The starting design was an antibody Fv whose heavy (HC) and light (LC) variable domains sat together against a Streptomyces ferredoxin. All structures and outcomes described here were predicted by computation, and none was measured in an assay.

Target sequence: MSSYRVEGDADQCIAAHQCSAVAPALFDHDEYGVVVVRDQEPAEELRESAEYAARICPSQAIRVLSPGS

Starting design: VH: QVQLQQSGPGLVKPSQTLSLTCGISGDSVSSSKVLWNWLRQSPSRGLEWLGRTMYHRRWYNDYAVSMKSRITINPDTSRNQFSLQLNSVTPEDTAVYYCARIRLDPEKGASDGFDVWGRGTLVTVSS VL: QSVLTQPPSASGTPGQRVTISCSGSSSNSRLILVNWYQQVPGKPPKLLIYYDDKRPSGVSDRFSGSKSGTSASLAISGLQSEDEADYYCEAYYDSSDIIVFGGGTKLTVL

The two are predicted to dock like this:
Amino acid sequence: MSSYRVEGDADQCIAAHQCSAVAPALFDHDEYGVVVVRDQEPAEELRESAEYAARICPSQAIRVLSPGS
Amino acid sequence: QVQLQQSGPGLVKPSQTLSLTCGISGDSVSSSKVLWNWLRQSPSRGLEWLGRTMYHRRWYNDYAVSMKSRITINPDTSRNQFSLQLNSVTPEDTAVYYCARIRLDPEKGASDGFDVWGRGTLVTVSS
Amino acid sequence: QSVLTQPPSASGTPGQRVTISCSGSSSNSRLILVNWYQQVPGKPPKLLIYYDDKRPSGVSDRFSGSKSGTSASLAISGLQSEDEADYYCEAYYDSSDIIVFGGGTKLTVL
């Protein structure tokens, strides 16, 4: 059961390749380079990679949300 | 062809602010899917990424964790340039400073590497 | 000092194949989207390899990159005297900063 959510904003995303390379279980990119979130409620062991993907995103298109946020 | 022209003083006293400017020709500081970066290189610390600025609907900046408290990078669209300010310098900030570009757009031959570099500016921090 | 470890030096004779390694400090952290740069003394770095194993236009196919999870390699085949330079790896490395570099390898052509 996930204790956090992952959201991606396709309109802000300019680095989907980088996000999908950092966290391939969570992100993919379509043929136009737009981010696709594969798992919005990931297992806890994926949290660090989700947070790193959000941190490296130059347009802040990835958000990692905890309960009460 | 894209070229980056660096300018700024080569000598700065301890506790002062280091200021450098990178002028861009052949591209725009507000170009979509382009990251504009500052780096430095010294014998003791090697190559270090300092931070970046980019435009996508608004301006975004990212800074190296070690630099966040002292660094500012500002774009200037009217002059087509971007600047580095590093506050409270010490002799450990002595280095060759570089500006460099990353392109993220796959349709324009994106590499996510630093594909264009300025020639470097040696900045010495000394009394 | 450097988050990514490279041997400080490497050497070979003309015509040989030389490899330069790049690895992180933690065996559980991965190198992501590895880039390689060549730096001739007095000049800025030049991009040689991006996305682990891709070459920019104008870079000789004597240069190749590879990656196996926690380490990466730059290979130079048919070694030439003009290959004498410093070589740096750069990557995302999820236990540290956004962009991190190796300490560099000085390649000598004997």
């Amino acid at each position: 059961m996930s204790s956090y959510r992952v959201e991606g904003d396709a309109d802000q995303c300019i680095a989907a390749h980088q996000c999908s390379a950092v966290a391939p279980a969570l992100f993919d990119h379509d043929e136009y380079g737009v981010v696709v979130v594969r798992d919005q409620e990931p297992a806890e062991e994926l949290r660090e990679s989700a947070e790193y993907a959000a941190r490296i995103c130059p347009s802040q298109a990835i958000r990692v949300l905890s309960p009460g946020s | 062809q894209v070229q980056l022209q660096q300018s700024g003083p080569g000598l700065v006293k301890p506790s002062q602010t280091l200021s450098l400017t990178c002028g861009i020709s052949g591209d725009s500081v507000s170009s979509s899917k382009v990251l504009w970066n500052w780096l430095r290189q010294s014998p003791s610390r090697g190559l270090e990424w300092l931070g970046r600025t980019m435009y996508h609907r608004r301006w975004y900046n990212d800074y190296a964790v070690s630099m966040k408290s002292r660094i500012t990078i500002n774009p200037d669209t009217s002059r087509n340039q971007f600047s580095l300010q590093l506050n409270s310098v010490t002799p450990e900030d002595t280095a060759v400073y570089y500006c460099a570009r990353i392109r993220l757009d796959p349709e324009k031959g994106a590499s996510d590497g630093f594909d264009v570099w300025g020639r470097g500016t040696l900045v010495t921090v000394s009394s | 000092q450097s988050v990514l470890t490279q041997p400080p030096s490497a050497s070979g004779t003309p015509g040989q194949r030389v490899t330069i390694s790049c690895s992180g400090s933690s065996s559980n952290s991965r190198l992501i989207l590895v880039n390689w740069y060549q730096q001739v003394p007095g000049k800025p770095p030049k991009l040689l390899i991006y996305y682990d194993d891709k070459r920019p236009s104008g870079v000789s196919d004597r240069f190749s990159g590879s990656k196996s999870g926690t380490s990466a390699s730059l290979a130079i085949s048919g070694l030439q005297s003009e290959d004498e330079a410093d070589y740096y790896c750069e990557a995302y490395y999820d236990s540290s900063d956004i962009i991190v570099f190796g300490g560099g390898t000085k390649l000598t052509v004997l």

Numbering runs sequentially along each chain, and residues without an HC or LC label belong to the target. The heavy chain mainly covered the loops carrying Ile14 and Pro58, with hydrogen bonds to Gln12 and the backbones of Asp11, Ile56 and Ser59. The light chain lay across helical residues, with CDR-L1 on His17, Gln18, Ala21 and Val22 and CDR-L3 around Tyr52 and Ile56. Each step was compared with the reference, the best design up to that point.

The first step, LC I98R, replaced a CDR-L3 isoleucine that rested on Ile56. The variant was a poorer predicted binder and could not be placed reliably on the target. A long, charged side chain was probably a bad partner for Ile56, especially with the like-charged Arg55 next door.

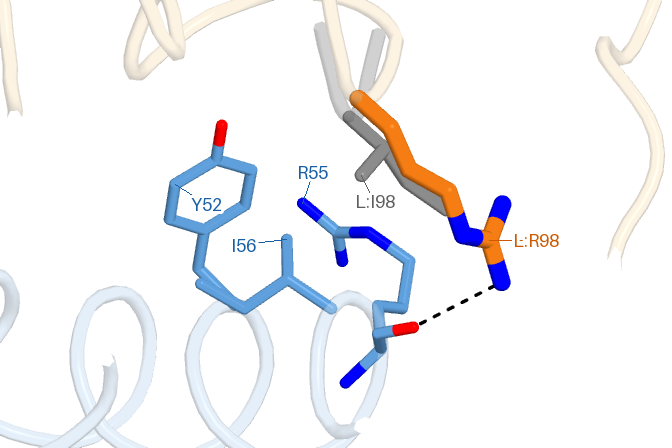
LC I98R beside Tyr52, Arg55 and Ile56, with the old side chain gray, the new one orange and target residues blue. The close-ups each come from a single predicted structure, whose polar contacts are dashed; a bond that most other predictions lack is treated as absent in the text.

Step 2 combined HC R58I, LC Y51R and LC I98Q. HC Arg58 had grazed Gln60, LC Tyr51 had leaned on His17, and LC Ile98 had met Ile56. Together the swaps were predicted to destabilize the complex greatly, and no dependable pose emerged. Putting polar side chains at both light-chain packing sites may have contributed, but the effects could not be separated.

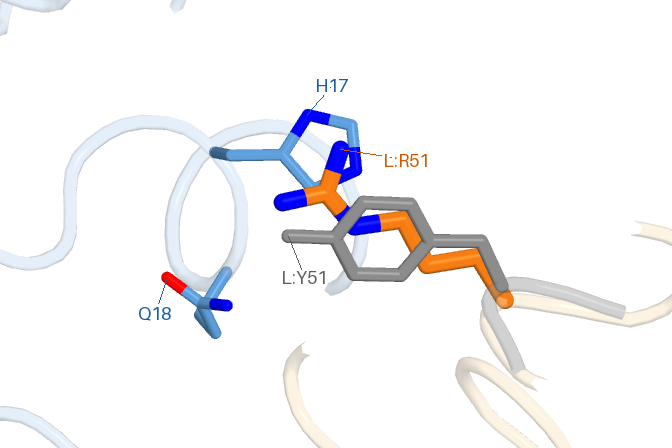
LC Y51R near His17 and Gln18, with the variant overlaid on the earlier pose.

In step 3, HC R57N altered a residue at the fringe of Asp11 and Gln12, LC L33R replaced the leucine lying across His17, Gln18 and Ala21, and LC I98G removed the side chain facing Ile56. The result was a much poorer predicted binder, with an uncertain placement. Losing nonpolar cover from both helical patches was a plausible cause.

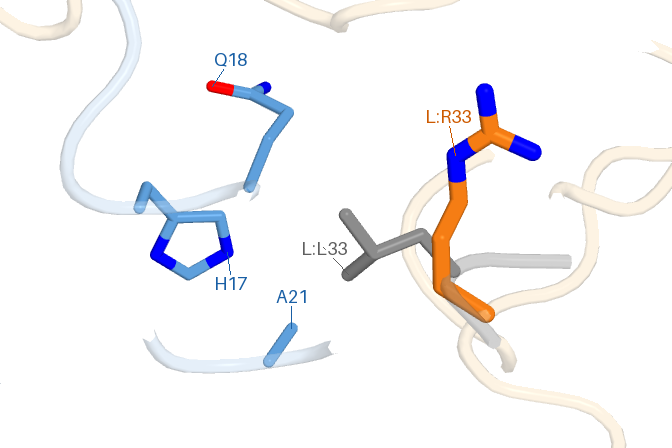
LC L33R near His17, Gln18 and Ala21, with the variant superposed on the earlier pose.

Step 4 made the single swap LC L33D at that same leucine over His17, Gln18 and Ala21. It was predicted to destabilize the complex and left the pose unresolved. Considered with the arginine variant, this suggested that the site suited a hydrophobic side chain better than either charge, since burying a charge means stripping away its water.

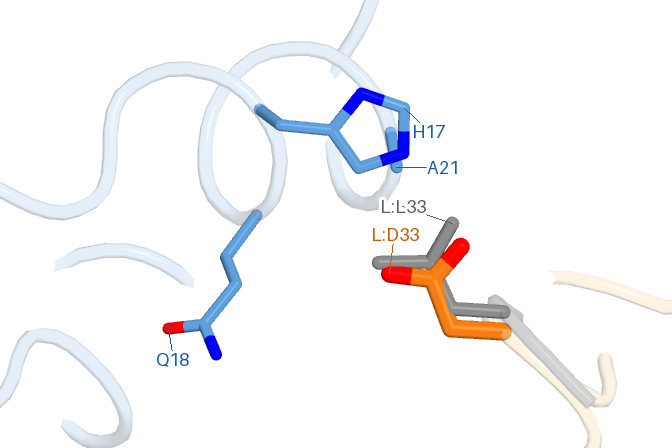
LC L33D with His17, Gln18 and Ala21.

LC D97S, in step 5, changed a residue whose backbone was hydrogen-bonded to Tyr52. Predicted binding was essentially unchanged, and the swap was not kept. Serine preserved the bond, as expected for a main-chain contact. Elsewhere, HC Asp112 and LC Tyr51 formed hydrogen bonds to His17, and LC Arg30 to the Ala21 backbone, while LC Tyr92 slipped off Gln18.

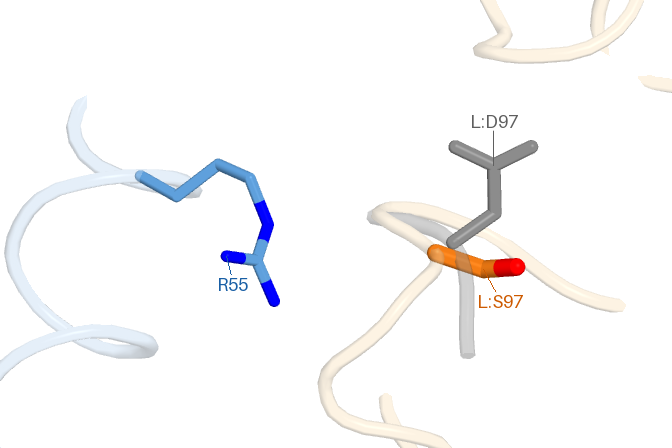
LC D97S near Arg55.

Step 6, LC Y92F, took the hydroxyl off a ring nestled among Gln18, Tyr52 and Ile56. This variant was a better predicted binder and became the reference. Phenylalanine kept the same neighbors, and HC Asp112 now touched His17 and hydrogen-bonded to it. The hydroxyl had shown no hydrogen bond to the target, so its removal probably spared the cost of burying a polar group while preserving the ring's fit.

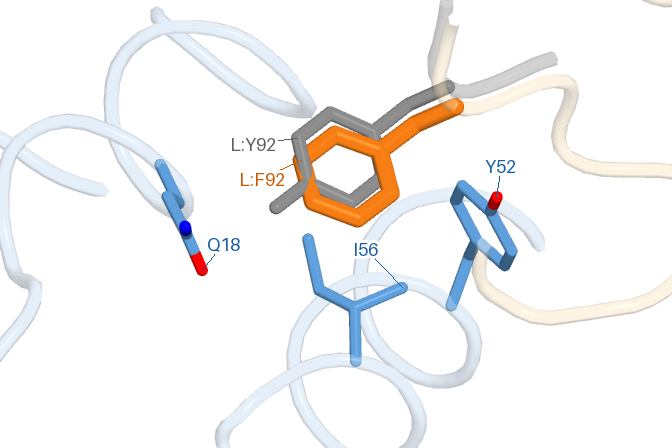
LC Y92F among Gln18, Tyr52 and Ile56.

Step 7 brought together HC Y60F, LC D94F and LC S96A. HC Tyr60 had lain against Ser59 and Gln60, hydrogen-bonding to Gln12 and the Ser59 backbone. LC Asp94 had rested on Tyr52, and LC Ser96 had brushed Tyr52 and Arg55. The set was predicted to stabilize the complex, and all three swaps were carried forward.

HC Phe60 gave up the hydrogen bonds but stayed on Ser59 and Gln60. LC Phe94 spread across Glu48, Ser49 and Tyr52, while LC Ala96 only skimmed Arg55. Broader aromatic packing on the helix may have outweighed the lost bonds, although no swap was tested alone.

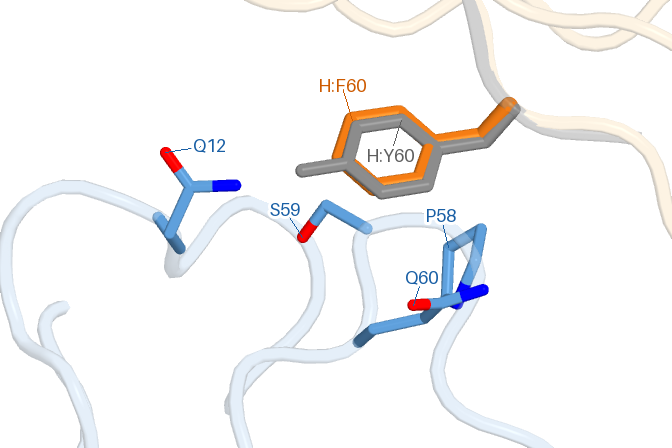
HC Y60F with Gln12, Pro58, Ser59 and Gln60.

Step 8 introduced HC K33H, HC L35F and LC F92I, where the old residues had contacted, respectively, Ile14, Pro58 and the cluster of Gln18, Val22, Tyr52 and Ile56. Strong destabilization of the complex was predicted. Both new heavy-chain residues kept their partners, and HC His56 gained a bond to the Gln12 backbone, but LC Ile92 fell short of Val22. HC Arg52 also lost Pro58, and LC Ile98 lost a contact with Arg55. Crowding near Pro58 and incomplete filling of the ring's site were both possible explanations.

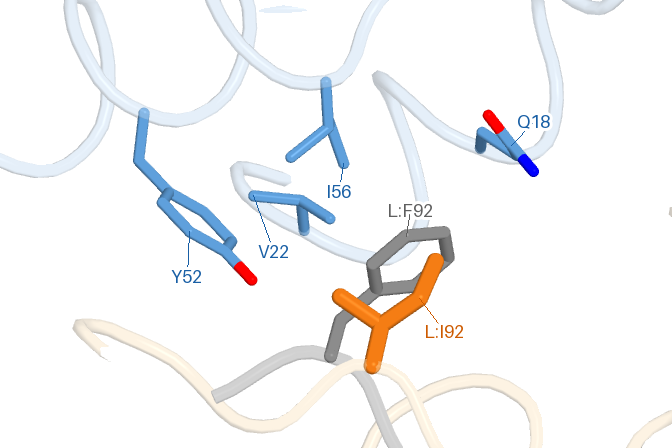
LC F92I among Gln18, Val22, Tyr52 and Ile56.

In step 9, HC L35F, at the Pro58 contact, was joined by HC D112N and LC F92A. HC Asp112 had hydrogen-bonded to His17 and Gln18, and LC Phe92 had spanned Gln18, Val22, Tyr52 and Ile56. This made a far poorer predicted binder with no trustworthy pose. Alanine would leave a gap where the ring had been, though the neutralized aspartate or the bulkier HC Phe35 could also have been responsible.

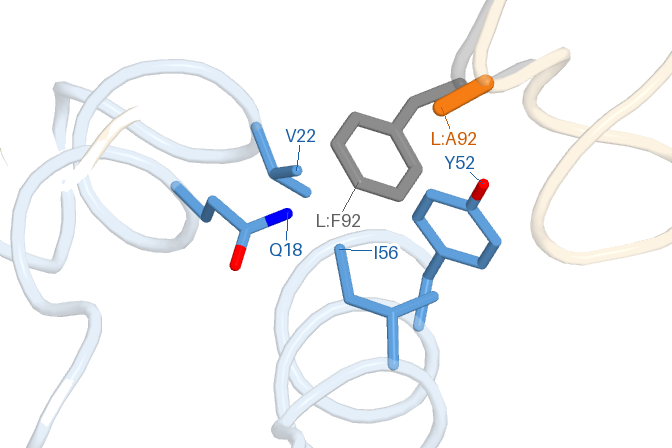
LC F92A with Gln18, Val22, Tyr52 and Ile56.

Step 10 comprised HC R52L, LC F94T and LC S95G. HC Arg52 had hydrogen-bonded to the Ile56 backbone and lain against Pro58, LC Phe94 had covered Glu48, Ser49 and Tyr52, and LC Ser95 had scarcely reached Tyr52. The complex was predicted to be sharply destabilized, and its arrangement was unclear. Leucine cannot supply arginine's side-chain hydrogen bond and threonine offers much less surface than a ring, so both chains probably lost support.

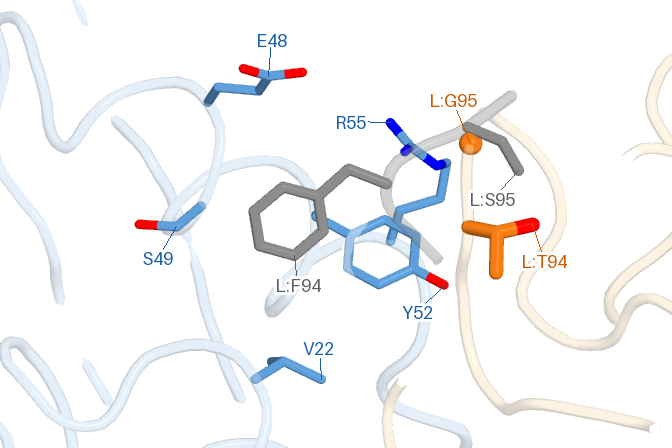
LC F94T and S95G near Val22, Glu48, Ser49, Tyr52 and Arg55, with the variant overlaid on the earlier pose.

Step 11 changed both HC Leu35 and HC Arg52 at Pro58, the latter also bonded to the Ile56 backbone, through HC L35T and HC R52Y. It added LC S95N at the edge of Tyr52. The variant was a much poorer predicted binder. HC Thr35 made no consistent contact, HC Tyr52 only grazed Pro58, and LC Asn95 stayed peripheral to Glu48 and Tyr52. HC Leu104 reached Pro58 and LC Tyr51 bonded to His17, but these gains apparently could not replace the original hold on Ile56 and Pro58.

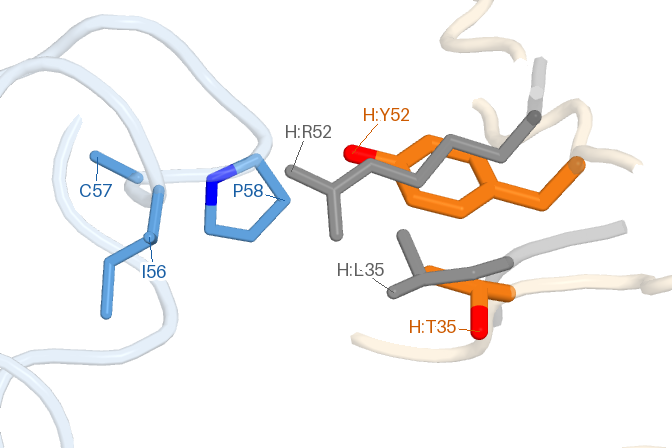
HC R52Y and L35T near Ile56, Cys57 and Pro58.

Step 12 was LC Y93D alone, at a residue that hydrogen-bonded to Tyr52 through its backbone. It was predicted to destabilize the complex severely. The aspartate had no lasting target contact, LC Phe92 lost Val22, and HC Met54 lost Ser59. HC Arg57 traded its bond to the Asp11 backbone for one to Gln12, and LC Arg30 bonded to the Val22 backbone. These scattered changes suggested that, in this sequence context, the tyrosine had helped position CDR-L3.

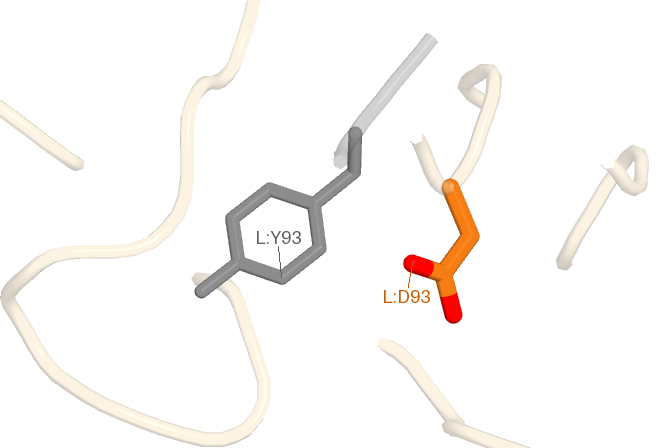
LC Y93D, with the old binder overlaid on the new pose and no target residue near enough to draw.

Step 13 put HC R52W, LC Y93H and LC I98Y in place of the arginine at Ile56 and Pro58, the tyrosine backbone-bonded to Tyr52, and the isoleucine against Arg55 and Ile56. A far poorer predicted binder resulted, without a credible pose. Large rings on both sides of Ile56 may have been too much for the space.

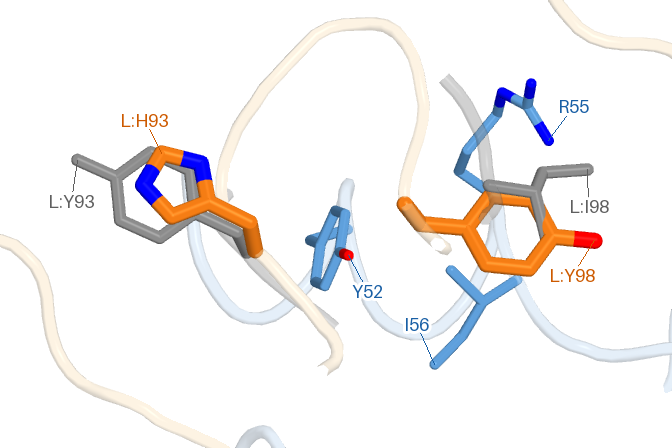
LC I98Y and Y93H near Tyr52, Arg55 and Ile56.

In step 14, LC Y93D returned alongside LC I32V and LC I98P. LC Tyr93 had made its backbone bond to Tyr52, LC Ile32 had touched Ala21 and Val22, and LC Ile98 had touched Arg55 and Ile56. The combination was predicted to stabilize the complex and became the reference.

All three new residues kept those contacts. HC Asp62 gained a salt bridge with Arg55, HC Leu104 reached Pro58, and LC Arg30 bonded to the Val22 backbone, while HC Met54 left Ser59 and LC Phe94 left Glu48. Because LC Y93D alone had been harmful, its effect evidently depended on its companions. Proline may have braced the loop in the tyrosine's absence, but its role could not be separated from that of valine.

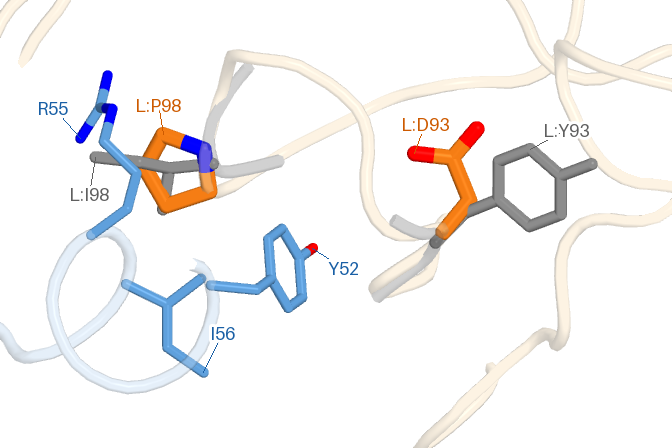
LC I98P and Y93D near Tyr52, Arg55 and Ile56.

Step 15 combined HC R57N, LC Y51H and LC P98L. HC Arg57 had by now engaged Asp11 through a salt bridge and a bond to its backbone, LC Tyr51 had just reached His17, and LC Pro98 had sat on Arg55 and Ile56. The swaps yielded a much poorer predicted binder. HC Asn57 merely brushed Asp11 and Gln12, whereas LC His51 and LC Leu98 kept their predecessors' contacts. HC Asp62 parted from Arg55, HC Leu104 from Pro58 and LC Phe92 from Val22. Losing the charge pairs probably contributed.

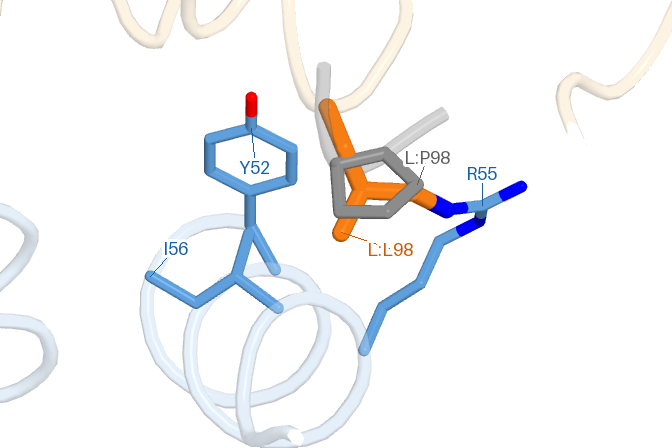
LC P98L with Tyr52, Arg55 and Ile56.

Step 16, LC P98F, changed only the proline on Arg55 and Ile56. A large destabilization was predicted. Phenylalanine retained Ile56 but not Arg55, and the contacts of HC Asp62 with Arg55, HC Leu104 with Pro58 and HC Asp112 with Gln18 were lost. Proline's compact, rigid ring probably let both chains settle against the target in a way that bulkier residues did not.

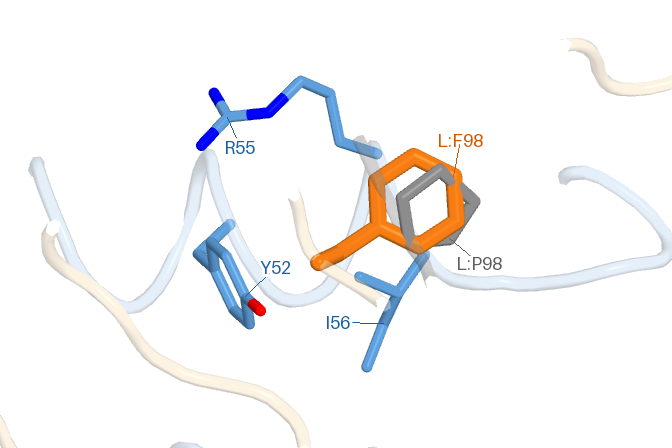
LC P98F with Tyr52, Arg55 and Ile56.

The best design overall came from step 14. It carried HC Y60F and LC I32V, Y92F, Y93D, D94F, S96A and I98P, and was a far better predicted binder than the start, with a confidently modelled interface.

Final design: VH: QVQLQQSGPGLVKPSQTLSLTCGISGDSVSSSKVLWNWLRQSPSRGLEWLGRTMYHRRWFNDYAVSMKSRITINPDTSRNQFSLQLNSVTPEDTAVYYCARIRLDPEKGASDGFDVWGRGTLVTVSS VL: QSVLTQPPSASGTPGQRVTISCSGSSSNSRLVLVNWYQQVPGKPPKLLIYYDDKRPSGVSDRFSGSKSGTSASLAISGLQSEDEADYYCEAFDFSADPIVFGGGTKLTVL

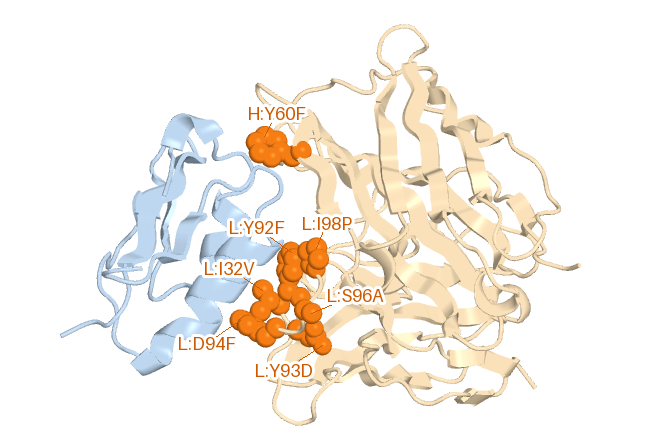
The whole final complex, with the target pale blue, the binder pale orange and side chains that differ from the start as orange spheres.

Against this ferredoxin, the predictions favored nonpolar cover on the helices: phenylalanine at LC 92 among Gln18, Val22, Tyr52 and Ile56, leucine at LC 33 over Ala21, and compact proline at LC 98 against Arg55 and Ile56. Phenylalanines at LC 94 and HC 60 also fitted, though their support came from combined swaps. On the loops, the favored designs kept HC Lys33, Leu35, Met54 and Leu104 around Ile14 and Pro58, with HC Arg52 bonded to the Ile56 backbone. Charges had specific partners, with HC Arg57 at Asp11, HC Asp62 and LC Asp97 at Arg55, and HC Asp112 at His17 and Gln18. The predictions disfavored charge at LC 33, charge or a large aromatic ring at LC 98, and aspartate at LC 93 without its accompanying swaps. Every combination that shrank LC Phe92 or replaced HC Leu35 or HC Arg52 was also a poorer predicted binder.